A lone phenylalanine is the only aromatic residue in this helical site, where it sits among leucines and other greasy side chains, with lysines and small polar groups nearby. The target is a homing endonuclease LAGLIDADG domain-containing protein from Liquorilactobacillus, or possibly one domain of it.

Target sequence: MGDWILNAKKRNQLLTVLKTLGALNVLKKDNSYDIYIVEKAFLKVMLIINFLGSIGAYFECCPVTNEKGNITVFHIIIHDYSSM

Starting design, a 93-residue minibinder: SKIEKILDETIEIIEESKEIDAKKVQEKLNLIMELLKEAKKLPDEGKFLKLIDASEKRIKELEKEDAEKNEDQILIAKYAYAQAHFIRDDIFN

This is the structural model for those sequences.
């Protein structure tokens, strides 16, 4: 994960791209940005994770399942350790 | 240059495809990013501006036709738009 560092400029650029790609509710956490995208919007997920990979971001994409085992949401976690 | 050729190819895909292939667009933009890491000479900034303009034009075209039916195609064009802006800002900043 070499050089993944979010300064204020890169952070704003990232949030702008996420908004353009339809990630409207980006949750700011202490060491991450969290995004939840409903299962049926999986093209959004694919485009977002490909973008994150292309810029070298440190991220995870986790499917969230209901009690029946069906995926309902994709949880994308973009790690941000810049405050260290 | 090789980067400018791939940019031209990407512009053509955005402008002329009946159905834009998301995988092809992603692959070409990713290759541009990789080649830029090793580039000794920067490509013409105007080529990125052309890609941005083509993407924006295609988004508006698809929205005017039927935004609901074309939702996925609009999203793919928005991806090209956003990626091109990001690359341009990163390189020519």

Every structure and every verdict on binding here comes from computation, with no experiment behind it.

The binder meets that phenylalanine, target F51, with Y79, Q83 and F86 of its helix 4, while its helix 2 reaches target L47, N50, S54 and I55. Each candidate edits the parent sequence, meaning the best design so far, and is compared with it. Residues belong to the binder unless marked as the target's.

Q: What happens when helix 4 receives L75F, F86M and D89S?

A: The predicted loss is large. L75 nestles among target L21, L43, K44 and L47, whereas F75 lets go of target L43. M86 keeps the partners of F86, and position 89 still only grazes target Q13. E71 gains a salt bridge to target K44, but Q83 loses its hydrogen bond to target S54. No single edit can be blamed from this candidate.

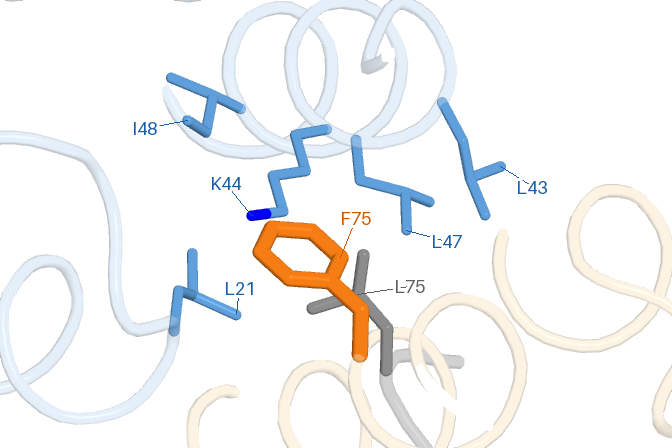
L75F beside target L21, L43, K44, L47 and I48, with the old side chain gray, the new one orange and target residues blue. These views use one predicted model apiece and draw its polar contacts as dashes; the text counts only contacts that most of the models share.

Q: How does N30V in helix 2 fare with K78A and Y79N in helix 4?

A: It underperforms badly in silico, yielding no reliable binding pose. In the parent, N30 and Y79 hydrogen-bond to target N50, Y79 covers target L21, L47 and F51, and K78 lies against target T20. The replacements plausibly strip away both polar pairing and buried surface.

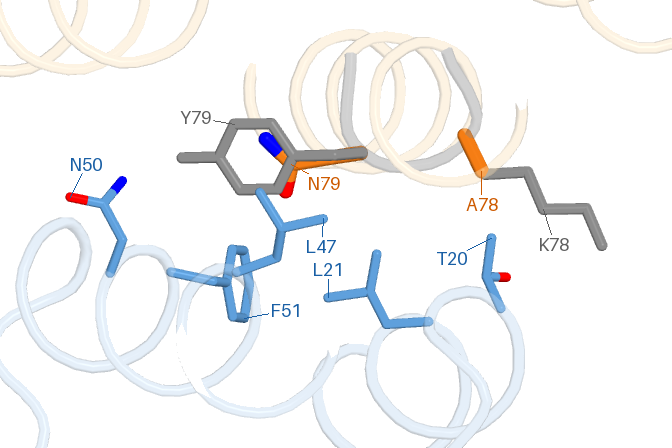
Y79N and K78A, laid onto the parent's pose, near target T20, L21, L47, N50 and F51.

Q: What does D89T do, near the end of helix 4?

A: It is predicted to be tolerated. Threonine rests against target Q13, which aspartate only brushed, but this extra contact at the rim brings no evident benefit. The parent stays.

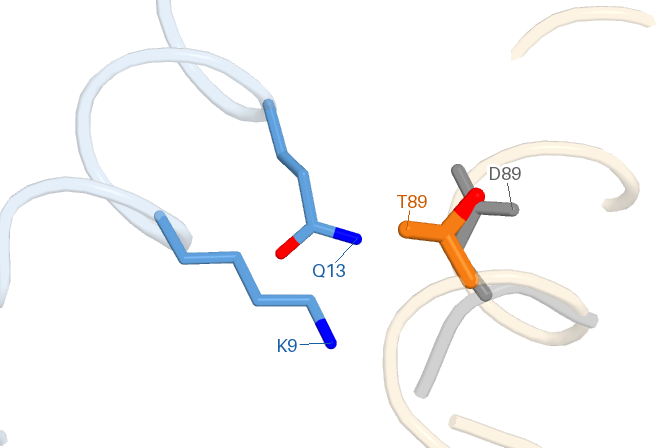
D89T with target K9 and Q13.

Q: What follows from combining N30Y, L75F and Y79L?

A: A large predicted loss. Y30 leans on target S54, and L79 keeps the greasy contacts with target L21, L47 and F51, but neither retains its hydrogen bond to target N50. F75 trades target L43 for target I48. Leaving that asparagine without these partners may contribute, though the edits cannot be separated.

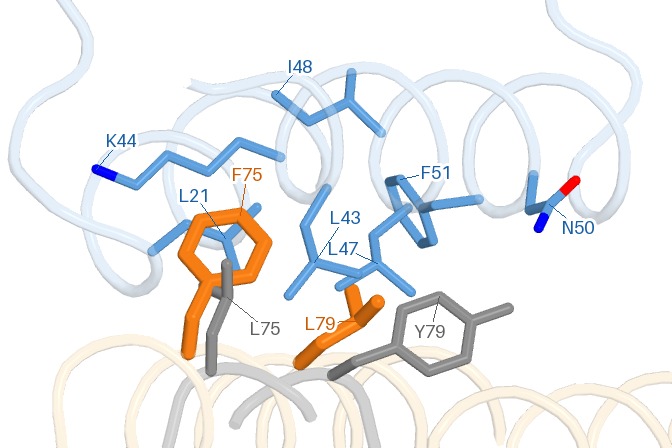
L75F and Y79L among target L21, L43, K44, L47, I48, N50 and F51.

Q: How do I76W, Q83F and F86I perform together in helix 4?

A: They are predicted to be severely damaging, and the binder cannot be placed with confidence. I76 only skims target L43 and L47, so tryptophan adds much bulk at the margin. Q83F removes the group that bonds to target S54, and F86I removes the ring lying against target Q13, F51 and I55. Crowding and lost contacts are both possible causes.

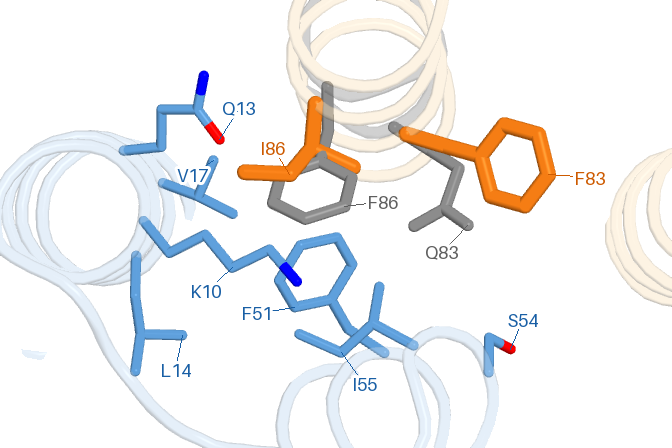
F86I and Q83F near target K10, Q13, L14, V17, F51, S54 and I55.

Q: What about L75K, K78Y and A82Q, all in helix 4?

A: This candidate heavily underperforms in silico, with no dependable pose. L75K brings a charge to the target's leucine cluster, K78Y puts a ring by target T20, and A82Q lengthens a tiny side chain that fits against target V17 and T20. Any of these could disturb the fit.

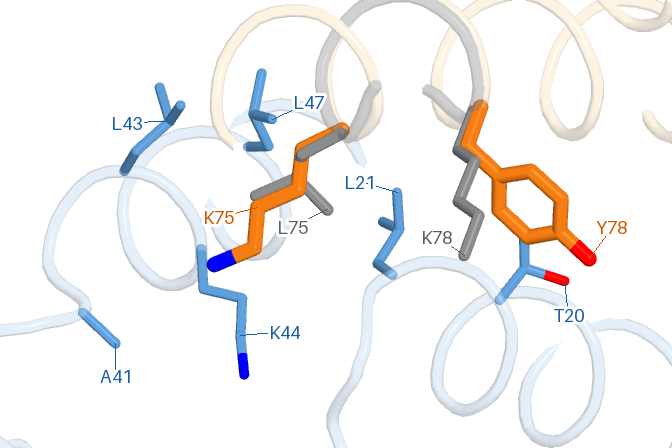
L75K and K78Y, laid onto the parent's pose, near target T20, L21, A41, L43, K44 and L47.

Q: Does H85K in helix 4 make a difference?

A: The prediction is essentially unchanged. Neither side chain makes lasting contact with the target, which probably explains the indifference. The edit is not kept.

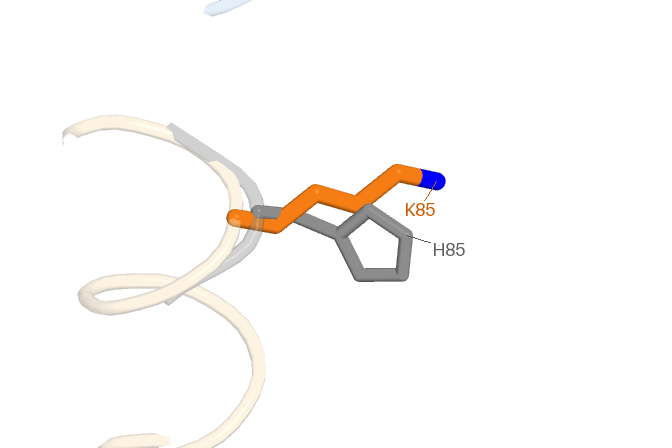
H85K, with no target residue close enough to draw.

Q: What is the effect of K78F alone?

A: It brings a large predicted loss, and no trustworthy pose emerges. Lysine's flexible chain lies along target T20 and can leave its charged tip in water. A rigid, wholly nonpolar ring may be unable to fill that role.

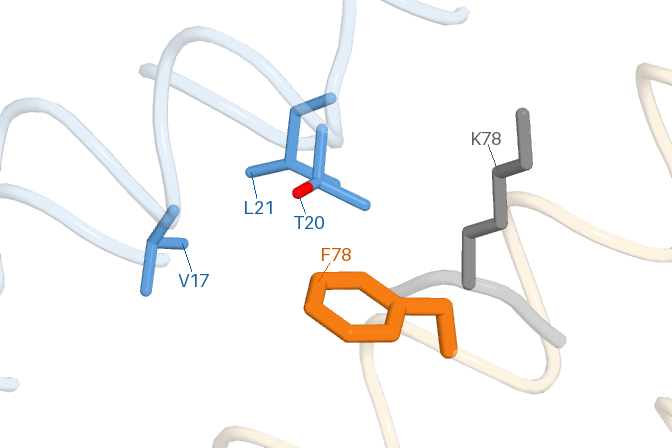
K78F near target V17, T20 and L21.

Q: And L75F alone?

A: The edit is predicted to be strongly damaging. The ring reaches target I48 but leaves target L43, while Y79 parts from target L21 and F51, and K78 from target T20. New contacts from E71 and Y81 do not compensate. Phenylalanine seems to shift helix 4 out of its seat, which could account for much of the loss in both earlier candidates carrying it.

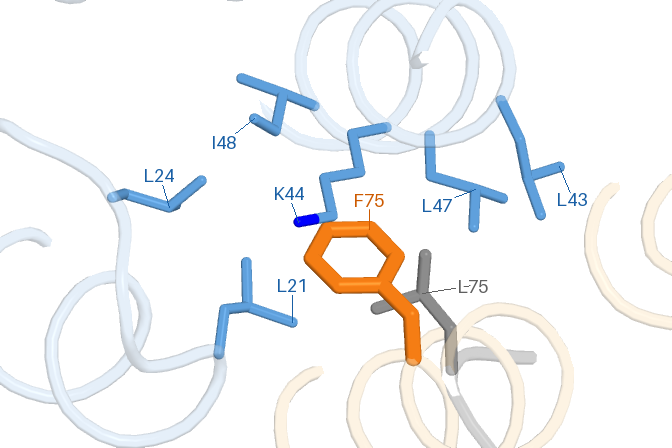
L75F among target L21, L24, L43, K44, L47 and I48.

Q: How does R88L in helix 4 compare with the parent?

A: It comes out about level in silico. Neither arginine nor leucine engages the target steadily. Neighboring D89 picks up a backbone hydrogen bond to target K9, without apparent benefit, and the parent stays.

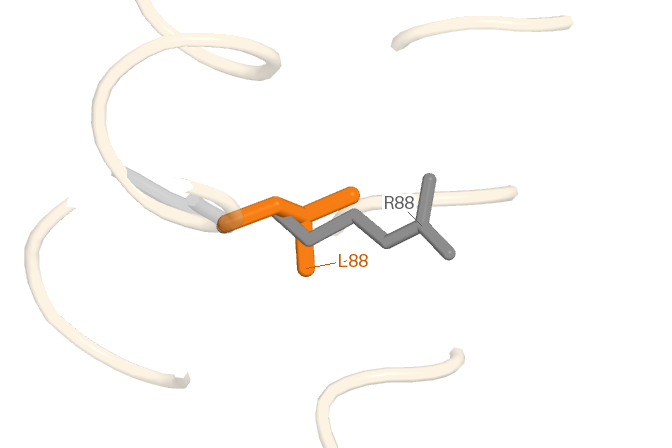
R88L, with no target residue near enough to show.

Q: What comes of Q26K in helix 2 with F86M and D89A in helix 4?

A: The result is a steep predicted loss. K26 keeps target N50 but loses target L47. M86 holds only target F51, giving up target Q13 and I55, and A89 remains peripheral. Thinner nonpolar coverage on both helices is a likely explanation.

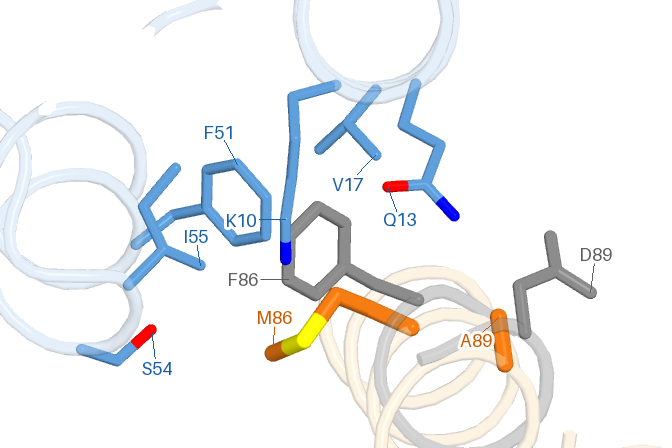
F86M and D89A near target K10, Q13, V17, F51, S54 and I55.

Q: Where do N30F, I76Y and Y79E leave the design?

A: It underperforms by a wide margin in silico, and its pose is uncertain. F30 has no side-chain group to hydrogen-bond with target N50, and Y76 adds bulk near target L43. Glutamate at 79 would face target L21, L47 and F51, where burying a charge should be costly.

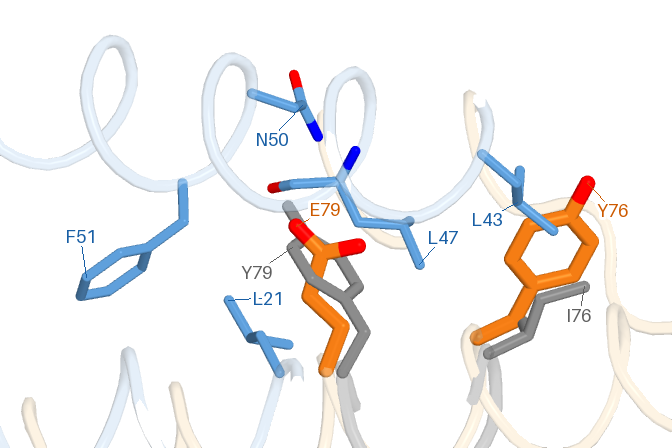
Y79E and I76Y near target L21, L43, L47, N50 and F51.

Q: What does Q83E change in helix 4?

A: Very little: it is predicted to be tolerated. Glutamate has nearly the shape of glutamine and keeps both the contact with target F51 and the hydrogen bond to target S54. The parent is retained.

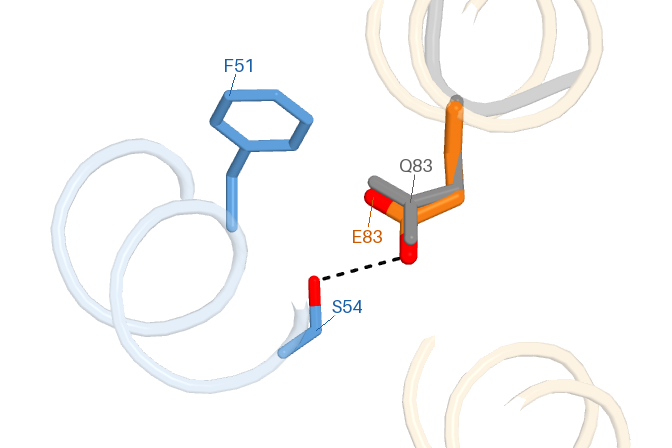
Q83E with target F51 and S54.

Q: How does Q26M in helix 2 fare?

A: It outperforms the parent in silico. Methionine touches target L47 and N50 just as glutamine did, and I76 now settles against target L43. A flexible nonpolar chain probably suits target L47 better than an amide does. Q26M enters the parent sequence.

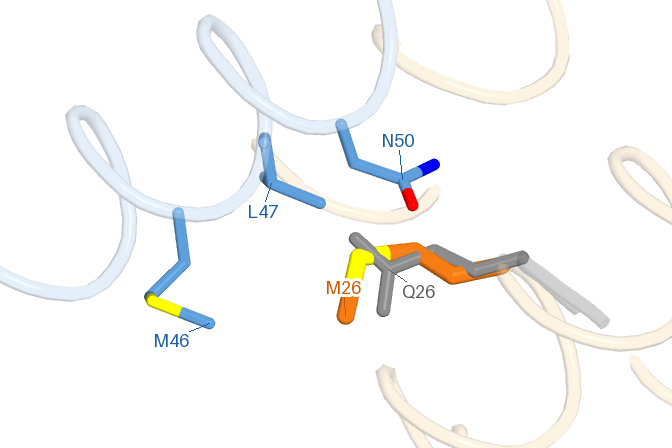
Q26M with target M46, L47 and N50.

Q: What results from M33L in helix 2 with I76M and D89S in helix 4?

A: A predicted loss. L33 keeps the contact with target S54, but M76 draws back from target L43. S89 gains hydrogen bonds to target K9 and Q13. These bonds at the rim may be worth less than the loosened nonpolar contact, although no edit is isolated.

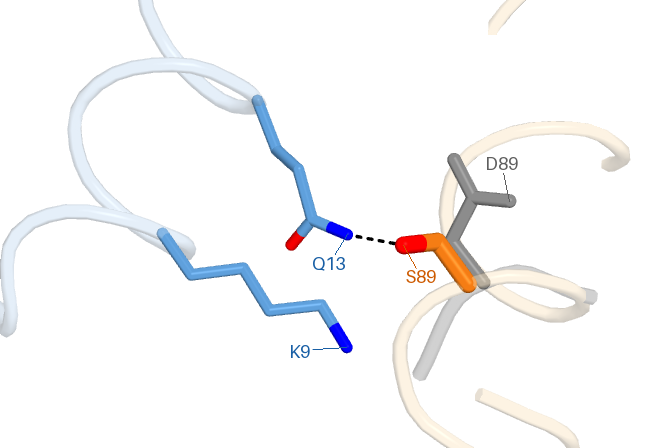
D89S with target K9 and Q13.

Q: What of M33Y in helix 2 with Q83N and F86Y in helix 4?

A: The combination is predicted to be advantageous. Y33 spans target S54 and I55, where methionine in this parent reaches only the serine. Y86 keeps the phenylalanine's contacts with target Q13, V17, F51 and I55. N83 still touches target F51 but drops the bond to target S54, and Y79 leaves target F51. Broader coverage by Y33 may help, but the credit belongs to the set, and all three edits join the parent sequence.

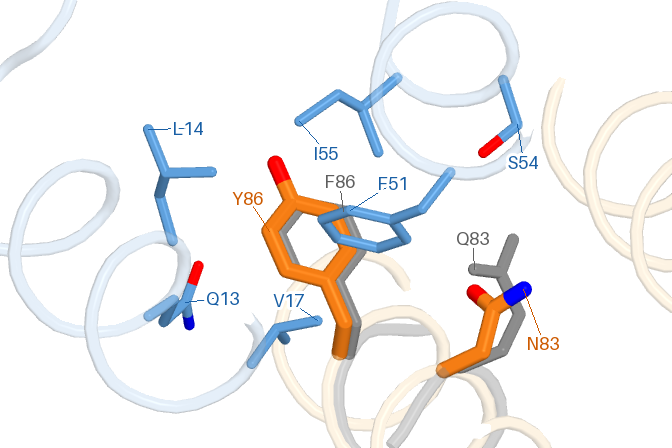
F86Y and Q83N among target Q13, L14, V17, F51, S54 and I55.

Q: How do K78D, Y86E and D90L perform in helix 4?

A: They are predicted to be highly damaging, leaving no credible pose. Y86E swaps a ring for a charge beside target V17, F51 and I55, and K78D shortens the chain resting on target T20 and reverses its charge. These seem likelier causes than D90L, since D90 hardly reaches target K10 in this parent.

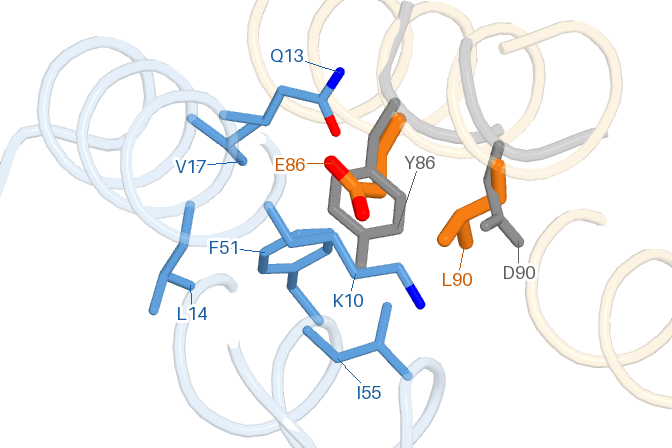
Y86E and D90L near target K10, Q13, L14, V17, F51 and I55.

Q: What does L75R do by itself?

A: It underperforms in silico. Arginine hydrogen-bonds to the backbone of target L21 and still touches target K44 and L47, but it loses target L43 and brings its positive charge close to target K44. Repulsion and poorer nonpolar fit probably outweigh the new bond.

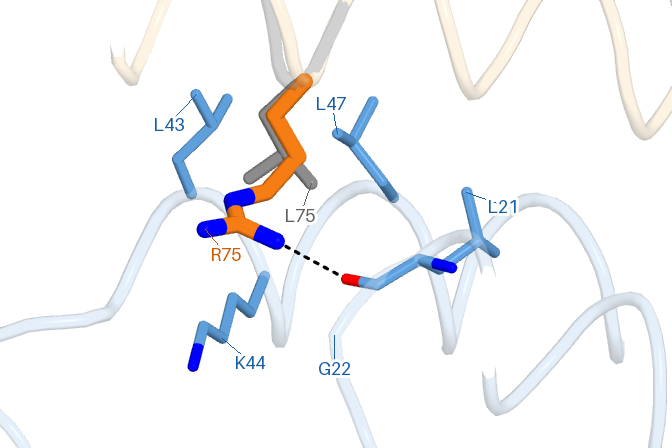
L75R among target L21, G22, L43, K44 and L47.

Q: What is the effect of A22I in helix 2?

A: The edit gives a predicted loss. Alanine only grazes target L43; isoleucine reaches target L47, but I76 loses its hold on target L43. The larger side chain may disturb an existing fit as it makes its own contact.

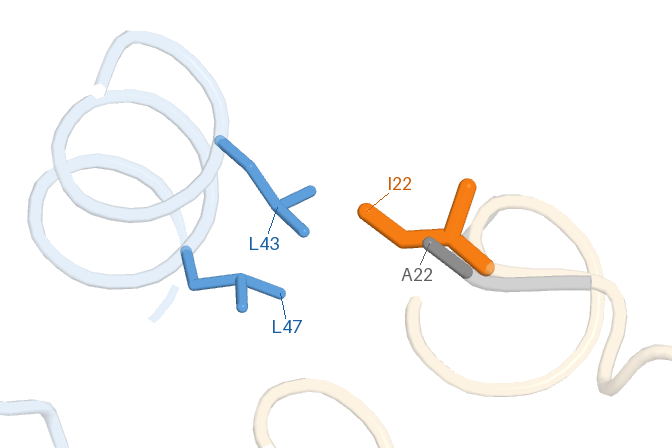
A22I with target L43 and L47.

The best design carries Q26M, M33Y, Q83N and F86Y. It far outperforms the starting design in silico, and its interface is modelled with confidence.

Final sequence: SKIEKILDETIEIIEESKEIDAKKVMEKLNLIYELLKEAKKLPDEGKFLKLIDASEKRIKELEKEDAEKNEDQILIAKYAYANAHYIRDDIFN

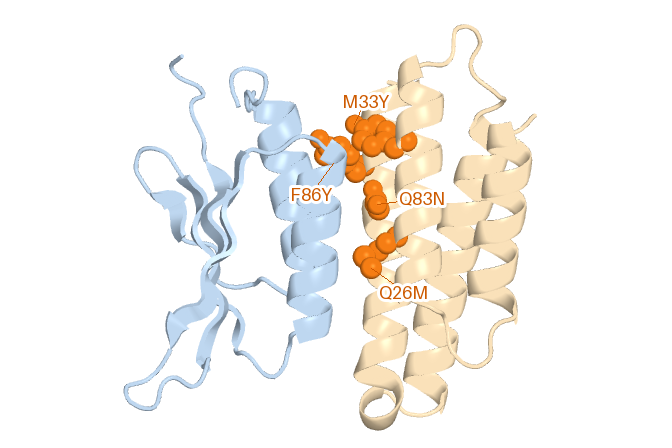
The final complex, with the target pale blue, the binder pale orange and side chains that differ from the start as orange spheres.

Against this target, the predictions favor a closely fitted, largely nonpolar face on binder helices 2 and 4. They favor leucine at 75 among target L21, L43, K44 and L47, flanked by methionine at 26 on target L47 and isoleucine at 76 on target L43. Target F51 and I55 are best covered by a ring at 86, with tyrosine there and at 33, and asparagine at 83, in the best combination.

The favored design also keeps N30 and Y79 hydrogen-bonded to target N50, and tiny A82 against target V17 and T20, though these positions are only ever edited alongside others. Lysine remains the preferred residue at 78, beside target T20. The predictions discourage phenylalanine at 75 or 78, arginine at 75 and isoleucine at 22, and less directly, acidic residues at 79 or 86. Positions 85, 88 and 89 tolerate the single edits tried, and extra contacts at that rim bring no predicted gain.